Editing a minibinder against an ACT domain-containing protein

The target was an ACT domain-containing protein from Ignisphaera aggregans.

Target sequence: MSSVSQIVREIVLSDPCTLQCILNDIVNYTKLSKKITPLVNELAGHSVNIDTVKMALIRFANKAMREFSLLRRDVAEVLAKSSIEIRTGISIITLKNLAFTKIASMIPGLTQRARFVAIMQSLLVTTLVLDNETADEIIAKLSKEDIVQLQKDYAAIVIVSPIEIMYTPGVLSYITNILALNNVNIVHIESCYTDTIIVVSREDLLKAFQVLSRYIDASKKLTQSRQAQEPQTIDLGYE

Starting binder sequence: GRRARRFRRAFRRFLRDFNRDEGRVLYREFEANDNSMSEEEMRPISRRYDRVYARAFRRFLREFRRRN

Backbone model:
């Protein structure tokens, strides 16, 4: 990404009204370019042609609009009905599977009282995602050799979706892709029935929420707009 | 060029510091709310942080311009 392109990107991202106009394809790019070129010149430290700024704006806009156009109708319908819940004070404990046997008897009680529980076992390790307080109880029963990794003070983003997520290919792929495109690291991911659980660092929490929320909102608008604009054509044999 | 490389480095530091500092503020807000927030509770917070970012970014641009 060129220096001018980076400067233009950050100018647009700092102005939510301009960004919304771009995403709704109502921008006059010649006028916008003229408006921001003085600022671009000052930040670049040299004169930048208005047409260069205009092309950078158009490239940004095309990328942003293209990312929204990758959203299939069936994926959008699932996302439009989805909601987000966020939990903080989350620990991630990765244990050797043999060490898990030391605390296995605690699990039934923990699942009844813990504010958050997610457990996943692979061939060699078991990962427990728990509130910090419950995690401390488990850690107290273990030695350092039992613990492969311990991470504390993380956040869990729970995306609660309608049942259709189980039968709609691409929903999870879309979610992980938009997080990756926005440089959000997924520390742990789990799918449980209609819930998608994504663990992120506290530094990434706000960006992760904003990205996911923006795409859910866009999905709502897309599904509502298409219903309002499409003729009522019933393809189940109406004649 | 050289100014572009200085901008990219300075911007990465700005983002790192902004995200770290604002992430800590947000985390304390969650702690005050029993470590849990719904999407509806998060929306006004997200809008506030958008405004905070916009102001911080404009200040960053002004300071970068002054030094470079």
């Amino acid at each position: 990404m060129s220096s001018v392109s980076q400067i233009v990107r950050e100018i647009v991202l700092s102005d939510p009204c301009t960004l919304q106009c771009i995403l709704n394809d109502i921008v006059n790019y010649t006028k916008l370019s003229k408006k921001i070129t003085p600022l671009v010149n000052e930040l670049a430290g040299h004169s930048v042609n208005i047409d260069t700024v205009k092309m950078a704006l158009i490239r940004f806009a095309n990328k942003a609009m293209r990312e929204f156009s990758l959203l299939r109708r069936d994926v959008a319908e699932v996302l439009a009905k989805s909601s987000i819940e966020i939990r903080t004070g989350i620990s991630i404990i990765t244990l050797k599977n043999l060490a898990f046997t030391k605390i296995a008897s605690m699990i039934p009680g923990l699942t009844q009282r813990a504010r958050f529980v997610a457990i996943m076992q692979s061939l060699l390790v078991t990962t427990l995602v728990l509130d910090n307080e419950t995690a401390d109880e488990i850690i107290a029963k273990l030695s350092k050799e039992d613990i492969v990794q311990l991470q504390k003070d993380y956040a869990a983003i729970v995306i609660v979706s309608p049942i259709e997520i189980m039968y709609t290919p691409g929903v999870l792929s879309y979610i992980t892709n938009i997080l990756a495109l926005n440089n959000v690291n997924i520390v742990h991911i789990e799918s449980c029935y209609t819930d998608t659980i994504i663990v992120v660092s506290r530094e990434d929490l706000l960006k992760a929420f904003q990205v996911l929320s923006r795409y859910i909102d866009a999905s709502k608008k897309l599904t509502q707009s298409r219903q309002a604009q499409e003729p009522q054509t019933i393809d189940l044999g109406y004649e | 060029g050289r100014r572009a490389r200085r901008f990219r480095r300075a911007f990465r530091r700005f983002l790192r510091d902004f995200n770290r500092d604002e992430g800590r503020v947000l985390y304390r807000e969650f702690e005050a709310n029993d470590n849990s927030m719904s999407e509806e509770e998060m929306r006004p917070i997200s809008r506030r942080y958008d405004r905070v970012y916009a102001r911080a970014f404009r200040r960053f641009l002004r300071e970068f311009r002054r030094r470079n």

All structures and binding effects described here were predicted by computation, and none was measured.

Step 1. R43Y, Y53H and R65Y edited both binder helix 2 and its charge. Arg43 had bonded to target Ser213 and Asp217, Tyr53 had grazed target Glu10 and Leu13, and Arg65 had paired with target Glu42. Relative to the starting design, the edits were predicted to be detrimental to binding and were dropped. The variant could not be placed reliably, perhaps because neutral rings cannot replace two salt bridges.

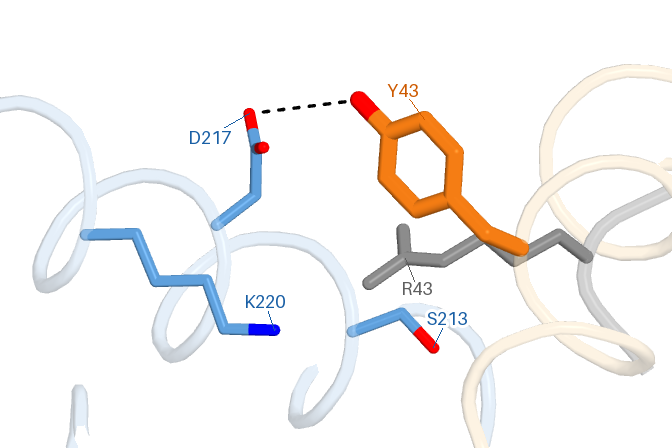
R43Y near target Ser213, Asp217 and Lys220, with the old side chain gray, the new one orange and target residues blue. Here and below, any dashes link polar atoms that lie close in one sampled model; the text counts only contacts that most of the models share.

Step 2. Y27H, S36N and R43H came next. Tyr27, in binder helix 1, had hydrogen-bonded to the target backbone at Gly89, Asp153 and Tyr154. Ser36, in the binder's strand, had bonded to target Arg87, and Arg43 to target Ser213 and Asp217. The change sharply decreased predicted affinity and was discarded. No dependable pose emerged; histidine may have lacked tyrosine's reach and arginine's steady charge.

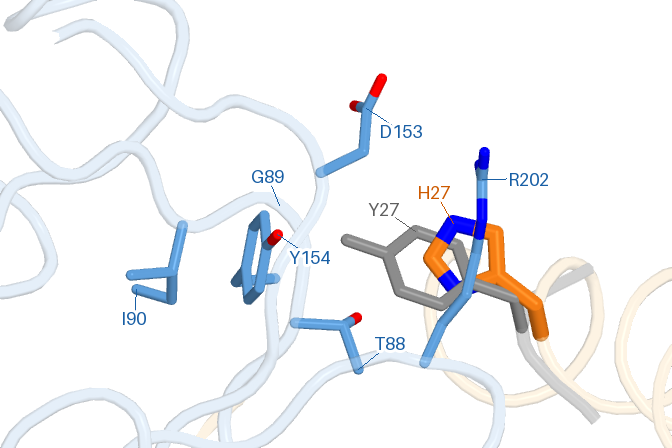
Y27H, overlaid on the earlier pose, near target Thr88, Gly89, Asp153, Tyr154 and Arg202.

Step 3. F11Y and S46P replaced Phe11, which had rested against target Glu10, and Ser46, which had touched target Phe209 and hydrogen-bonded to Gln210. Given these edits, the variant was expected to fall far short of the running best and was set aside. Its placement was uncertain. Proline, which lacks a backbone NH, plausibly disturbed binder helix 2.

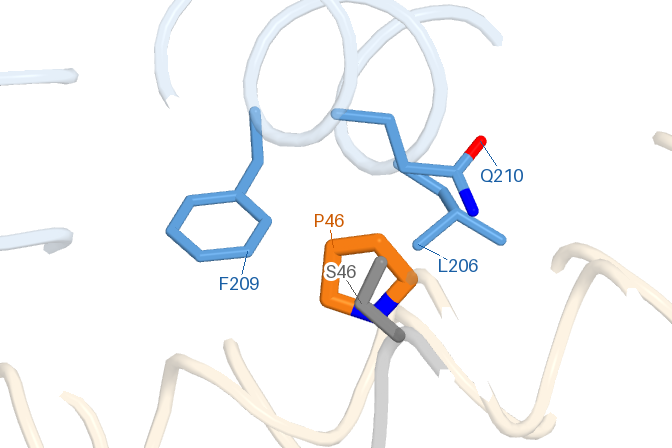
S46P, overlaid on the earlier pose, near target Leu206, Phe209 and Gln210.

Step 4. S36A and M37S altered the binder's strand, where Ser36 had bonded to target Arg87 and Met37 had paired backbones with target Ile86. Predicted target engagement was greatly reduced, and neither edit was kept. No clear binding mode was found. Losing the serine hydroxyl and methionine's nonpolar bulk may have loosened the strand pairing.

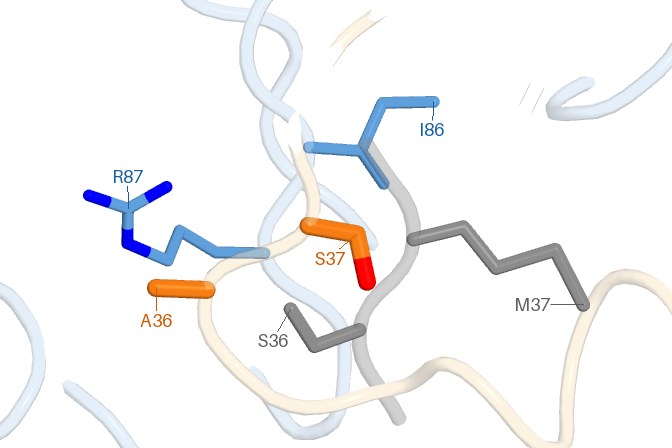
M37S and S36A beside target Ile86 and Arg87.

Step 5. Y27S, N35S and L61R replaced Tyr27, which had lain against target Thr88, Asp153 and Arg202; the loop residue Asn35, bonded to target Thr88; and Leu61, which had touched target Leu43. The set was likely very detrimental to binding and was dropped. The complex was poorly defined, possibly because two side chains were shortened and a nonpolar contact became charged.

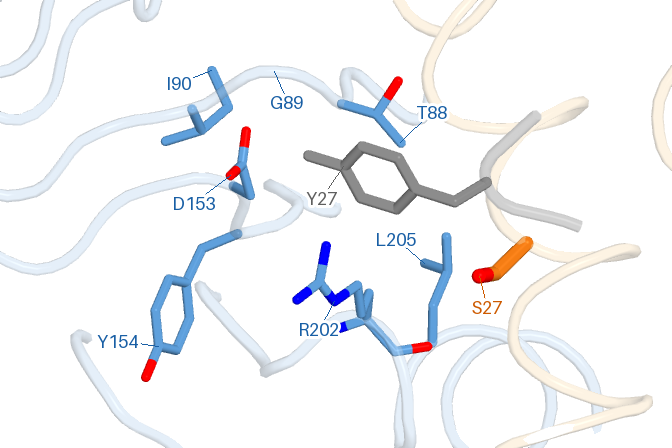
Y27S, overlaid on the earlier pose, near target Thr88, Asp153, Tyr154 and Arg202.

Step 6. F7H and D50Q changed Phe7, which had leaned on target Ile7, and Asp50, which had bonded to target Gln210 and Arg214. Predicted affinity was essentially unaltered, so the starting design stayed. His7 made no lasting contact, Gln50 only brushed target Gln210, and binder Arg3 lost its hold on target Glu42 through Ala44. These contacts were apparently dispensable.

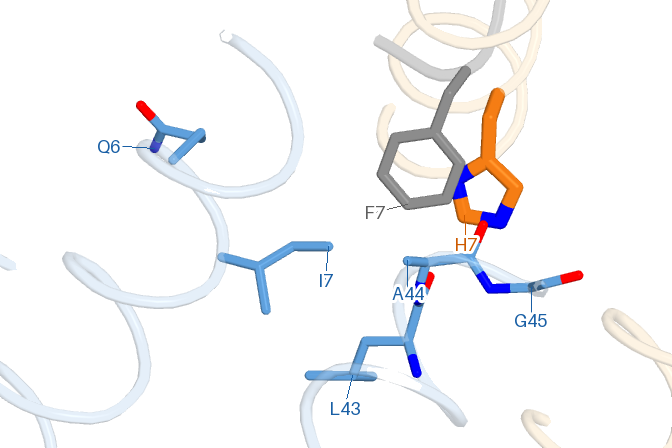
F7H near target Gln6, Ile7, Leu43 and Ala44.

Step 7. F11Y and M37F replaced Phe11, next to target Glu10, and Met37, which had held target Ile86 through its backbone alone. The variant was expected to surpass the running best in binding, and both edits were carried forward. In a shifted pose, Phe37 kept the backbone bond and also lay against target Ile86, while binder Arg43 reached target Phe209. Tyr11 had no persistent contact. A ring covering the nonpolar isoleucine plausibly helped, although the edits were not separated.

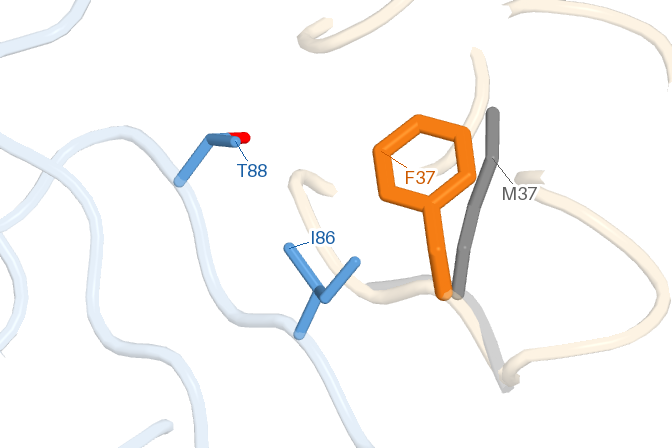
M37F beside target Ile86 and Thr88.

Step 8. E39Y and S46W put large rings into binder helix 2. Glu39 had bonded to the backbone of target Ile84 and sat near the like charge of Asp217; Ser46 had contacted target Phe209 and Gln210. Modelled engagement fell far below the running best, and the pair was rejected. No reliable pose remained. Crowding, or the loss of hydrogen bonds, may have outweighed any relief of charge repulsion.

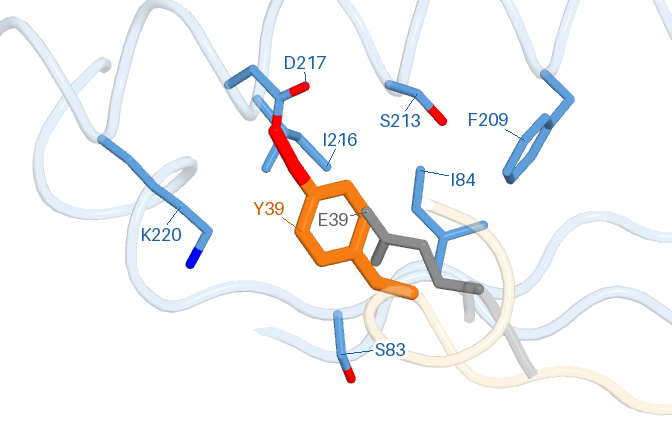
E39Y near target Ile84, Phe209, Ser213 and Asp217.

Step 9. R8E, G23L and S36G changed Arg8, which had grazed target Met1; Gly23, which had no regular partner; and Ser36, which had rested on target Arg87. The combination was predicted to be strongly detrimental to binding and was dropped. Leu23 reached target Glu203, but the pose moved, Gly36 only skimmed the target strand, and binder Asn35 lost target Thr88. Flexible glycine may have unsettled the strand pairing.

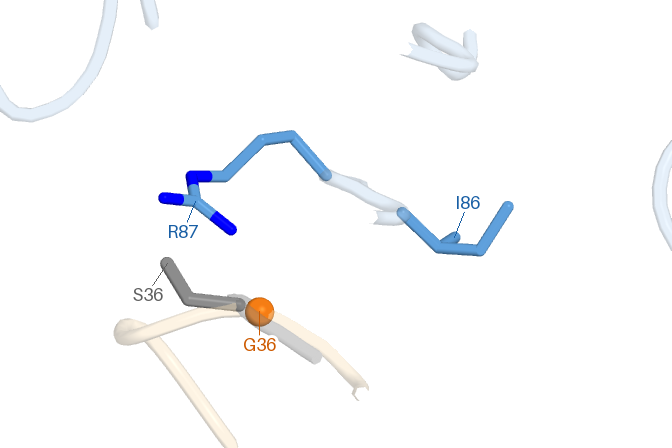
S36G beside target Ile86 and Arg87.

Step 10. R8S and Y53F replaced Arg8, in slight contact with target Met1, and Tyr53, then without a stable partner. The change left predicted affinity about the same and was not adopted. Neither new residue engaged the target consistently, which probably explains the indifference, although binder Phe37 traded target Ile86 for Thr88.

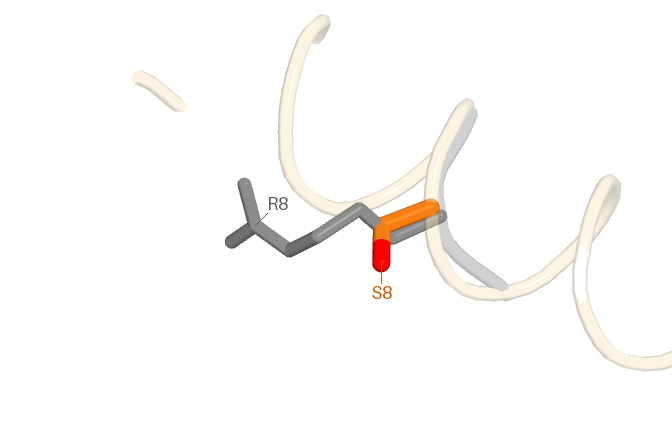
R8S, with the old binder overlaid on the new pose and no target residue near enough to draw.

Step 11. S36T and S38Y edited the binder's strand, where Ser36 had touched target Arg87 and Ser38 had brushed target Ile84 and Glu85. The variant was expected to bind far less well than the running best and was discarded. It had no trustworthy placement. Threonine kept a hydroxyl, so added bulk at either position was a possible cause.

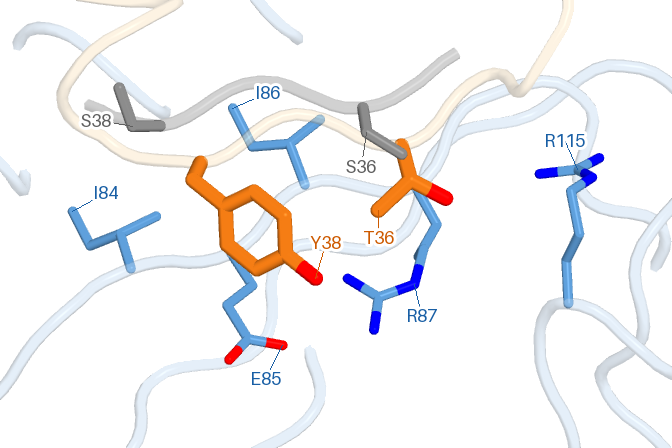
S36T and S38Y near target Ile84, Glu85, Ile86 and Arg87.

Step 12. N35G and F37L trimmed Asn35 and Phe37, which had engaged target Thr88 and Ile86, respectively, through both backbone and side chain. Predicted engagement was reduced, and the running best stood. The pose shifted, and both positions retained only their backbone bonds, suggesting that side-chain contacts added to the strand's grip.

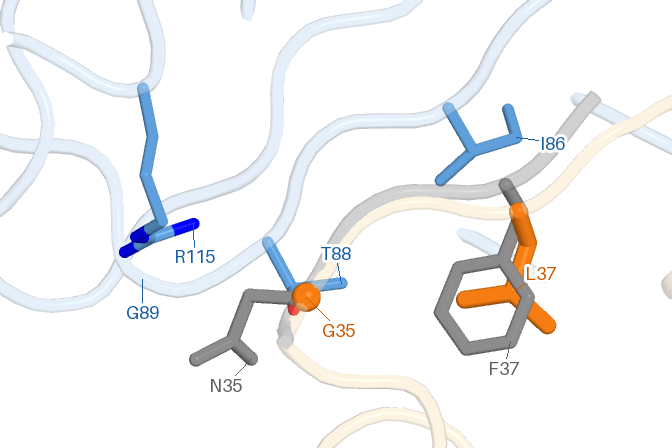
N35G and F37L near target Ile86, Thr88 and Arg115.

Step 13. F7L and F30Q changed binder helix 1, where Phe7 no longer had a regular partner and Phe30 had covered target Thr88 and Leu205. The pair was likely detrimental to binding and was not kept. In an altered pose, Leu7 stayed free, while Gln30 bonded to target Arg202 but lost Leu205. A polar amide may have suited that partly nonpolar patch poorly.

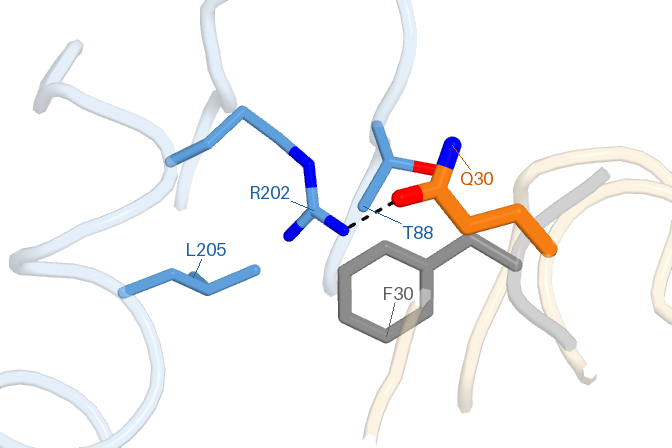
F30Q near target Thr88, Arg202 and Leu205.

Step 14. Y11W and Y49W enlarged Tyr11, which had no consistent contact, and Tyr49, which had lain on target Leu206. Predicted affinity hardly changed, so the running best remained. Trp11 stayed unengaged and Trp49 met the same leucine, suggesting that either ring could serve there.

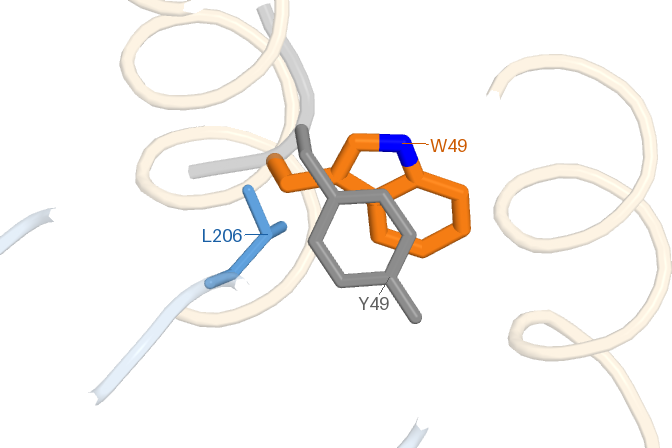
Y49W beside target Leu206.

Step 15. F30L, D34G and N35Q altered binder helix 1 and the following loop. Phe30 had covered target Thr88 and Leu205, Asp34 had grazed target Arg115, and Asn35 had bonded to target Thr88. The variant was expected to surpass the running best in binding by a wide margin, and all three edits were carried forward. The pose shifted, with Leu30 and Gly34 touching the target only lightly. Gln35 kept the backbone bond to target Thr88 and added hydrogen bonds to Arg115, while binder Glu31 formed a salt bridge with target Arg202. Glutamine's reach and glycine's flexibility may have seated the loop better, but no edit was isolated.

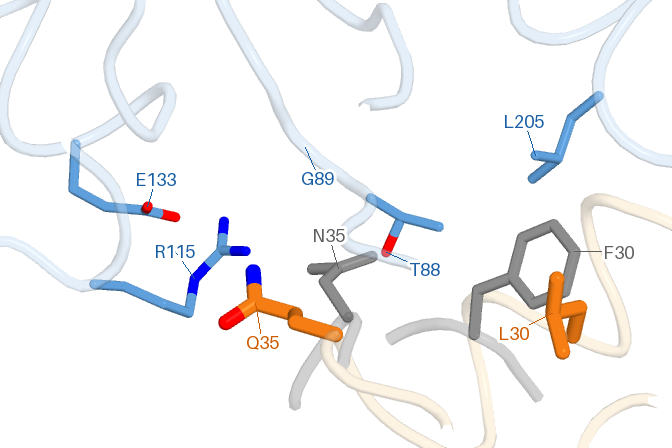
N35Q and F30L near target Thr88, Arg115, Glu133 and Leu205.

Step 16. F14W and A54R replaced Phe14 and Ala54, one in each binder helix and neither in sustained contact with the target. Predicted engagement improved on the running best, and both were kept. The new residues also stayed clear of the target, and binder Arg65 lost its contact with target His46, so the contacts did not explain the gain.

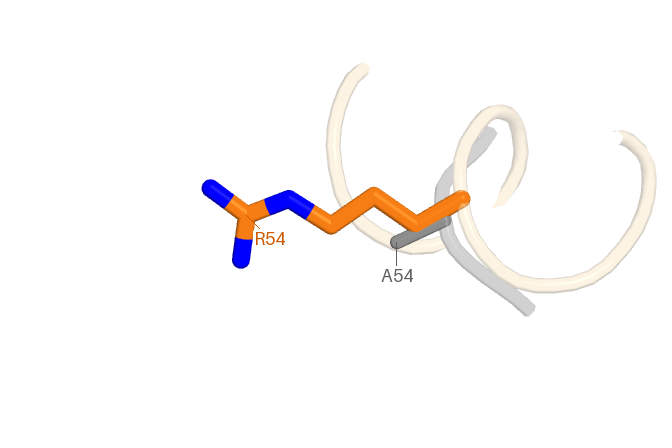
A54R, with no target residue near enough to draw.

Step 17. L15E, F37T and S46Q changed Leu15, which had brushed target Asn182 and Asn183; Phe37, on target Ile86; and Ser46, on target Phe209. The set was predicted to be very detrimental to binding and was dropped. Glu15 paired with target Lys207 and Gln46 still met Phe209, but the pose moved. Thr37 kept only its backbone bond, and binder Glu31 lost target Arg202, losses that may have outweighed the new salt bridge.

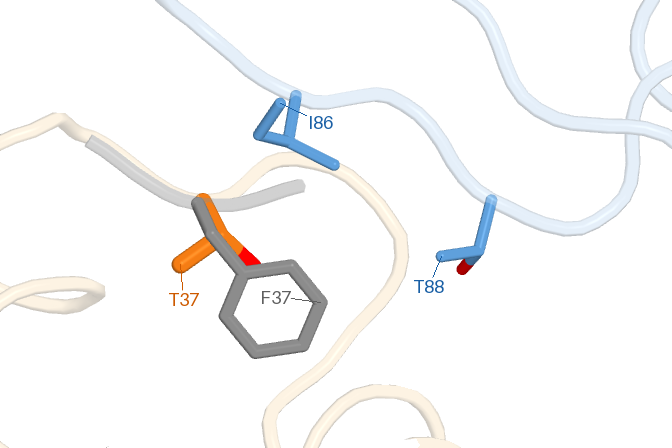
F37T beside target Ile86 and Thr88.

The best design overall came from step 16. It carried F11Y, F14W, F30L, D34G, N35Q, M37F and A54R, and was predicted to bind far better than the start, with a confidently modelled interface.

Final binder sequence: GRRARRFRRAYRRWLRDFNRDEGRVLYRELEANGQSFSEEEMRPISRRYDRVYRRAFRRFLREFRRRN

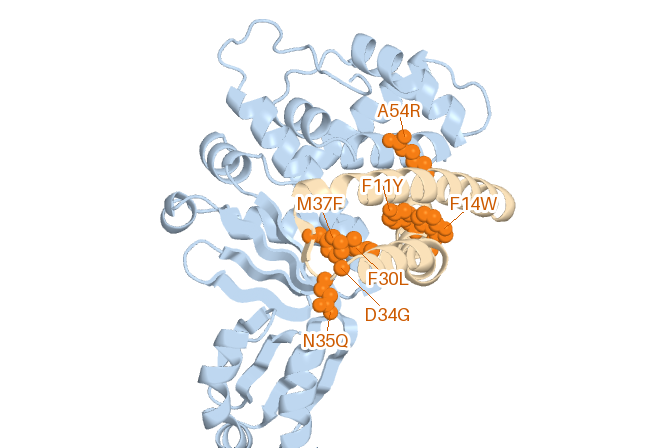
The final complex, with the target pale blue, the binder pale orange and side chains that differ from the start as orange spheres.

The predictions favored a binder that paired backbones with the target strand at Ile84, Ile86 and Thr88, through binder positions 39, 37 and 35. Along that stretch they favored a long amide at 35 reaching target Arg115, serine at 36 beside target Arg87, and an aromatic ring at 37 over target Ile86. Just before it, the preferred design had nonpolar leucine at 30 and glycine at 34.

Against the target helix, the favored arrangement placed binder Met42 and a small Ser46 on target Phe209, and an aromatic residue at 49 on target Leu206. Binder Tyr27 lay against target Arg202 and Glu203, while binder Glu31 and Arg43 complemented the charges of target Arg202 and Asp217. Binder positions 7, 8, 11 and 50 appeared more tolerant.

The predictions disfavored every variant that replaced binder Tyr27, Ser36, Arg43 or Ser46, put a smaller residue at 35 or 37, or added bulk at 38 or 39. Because edits always came in groups, these were cautions about combinations, and no single residue's contribution was established.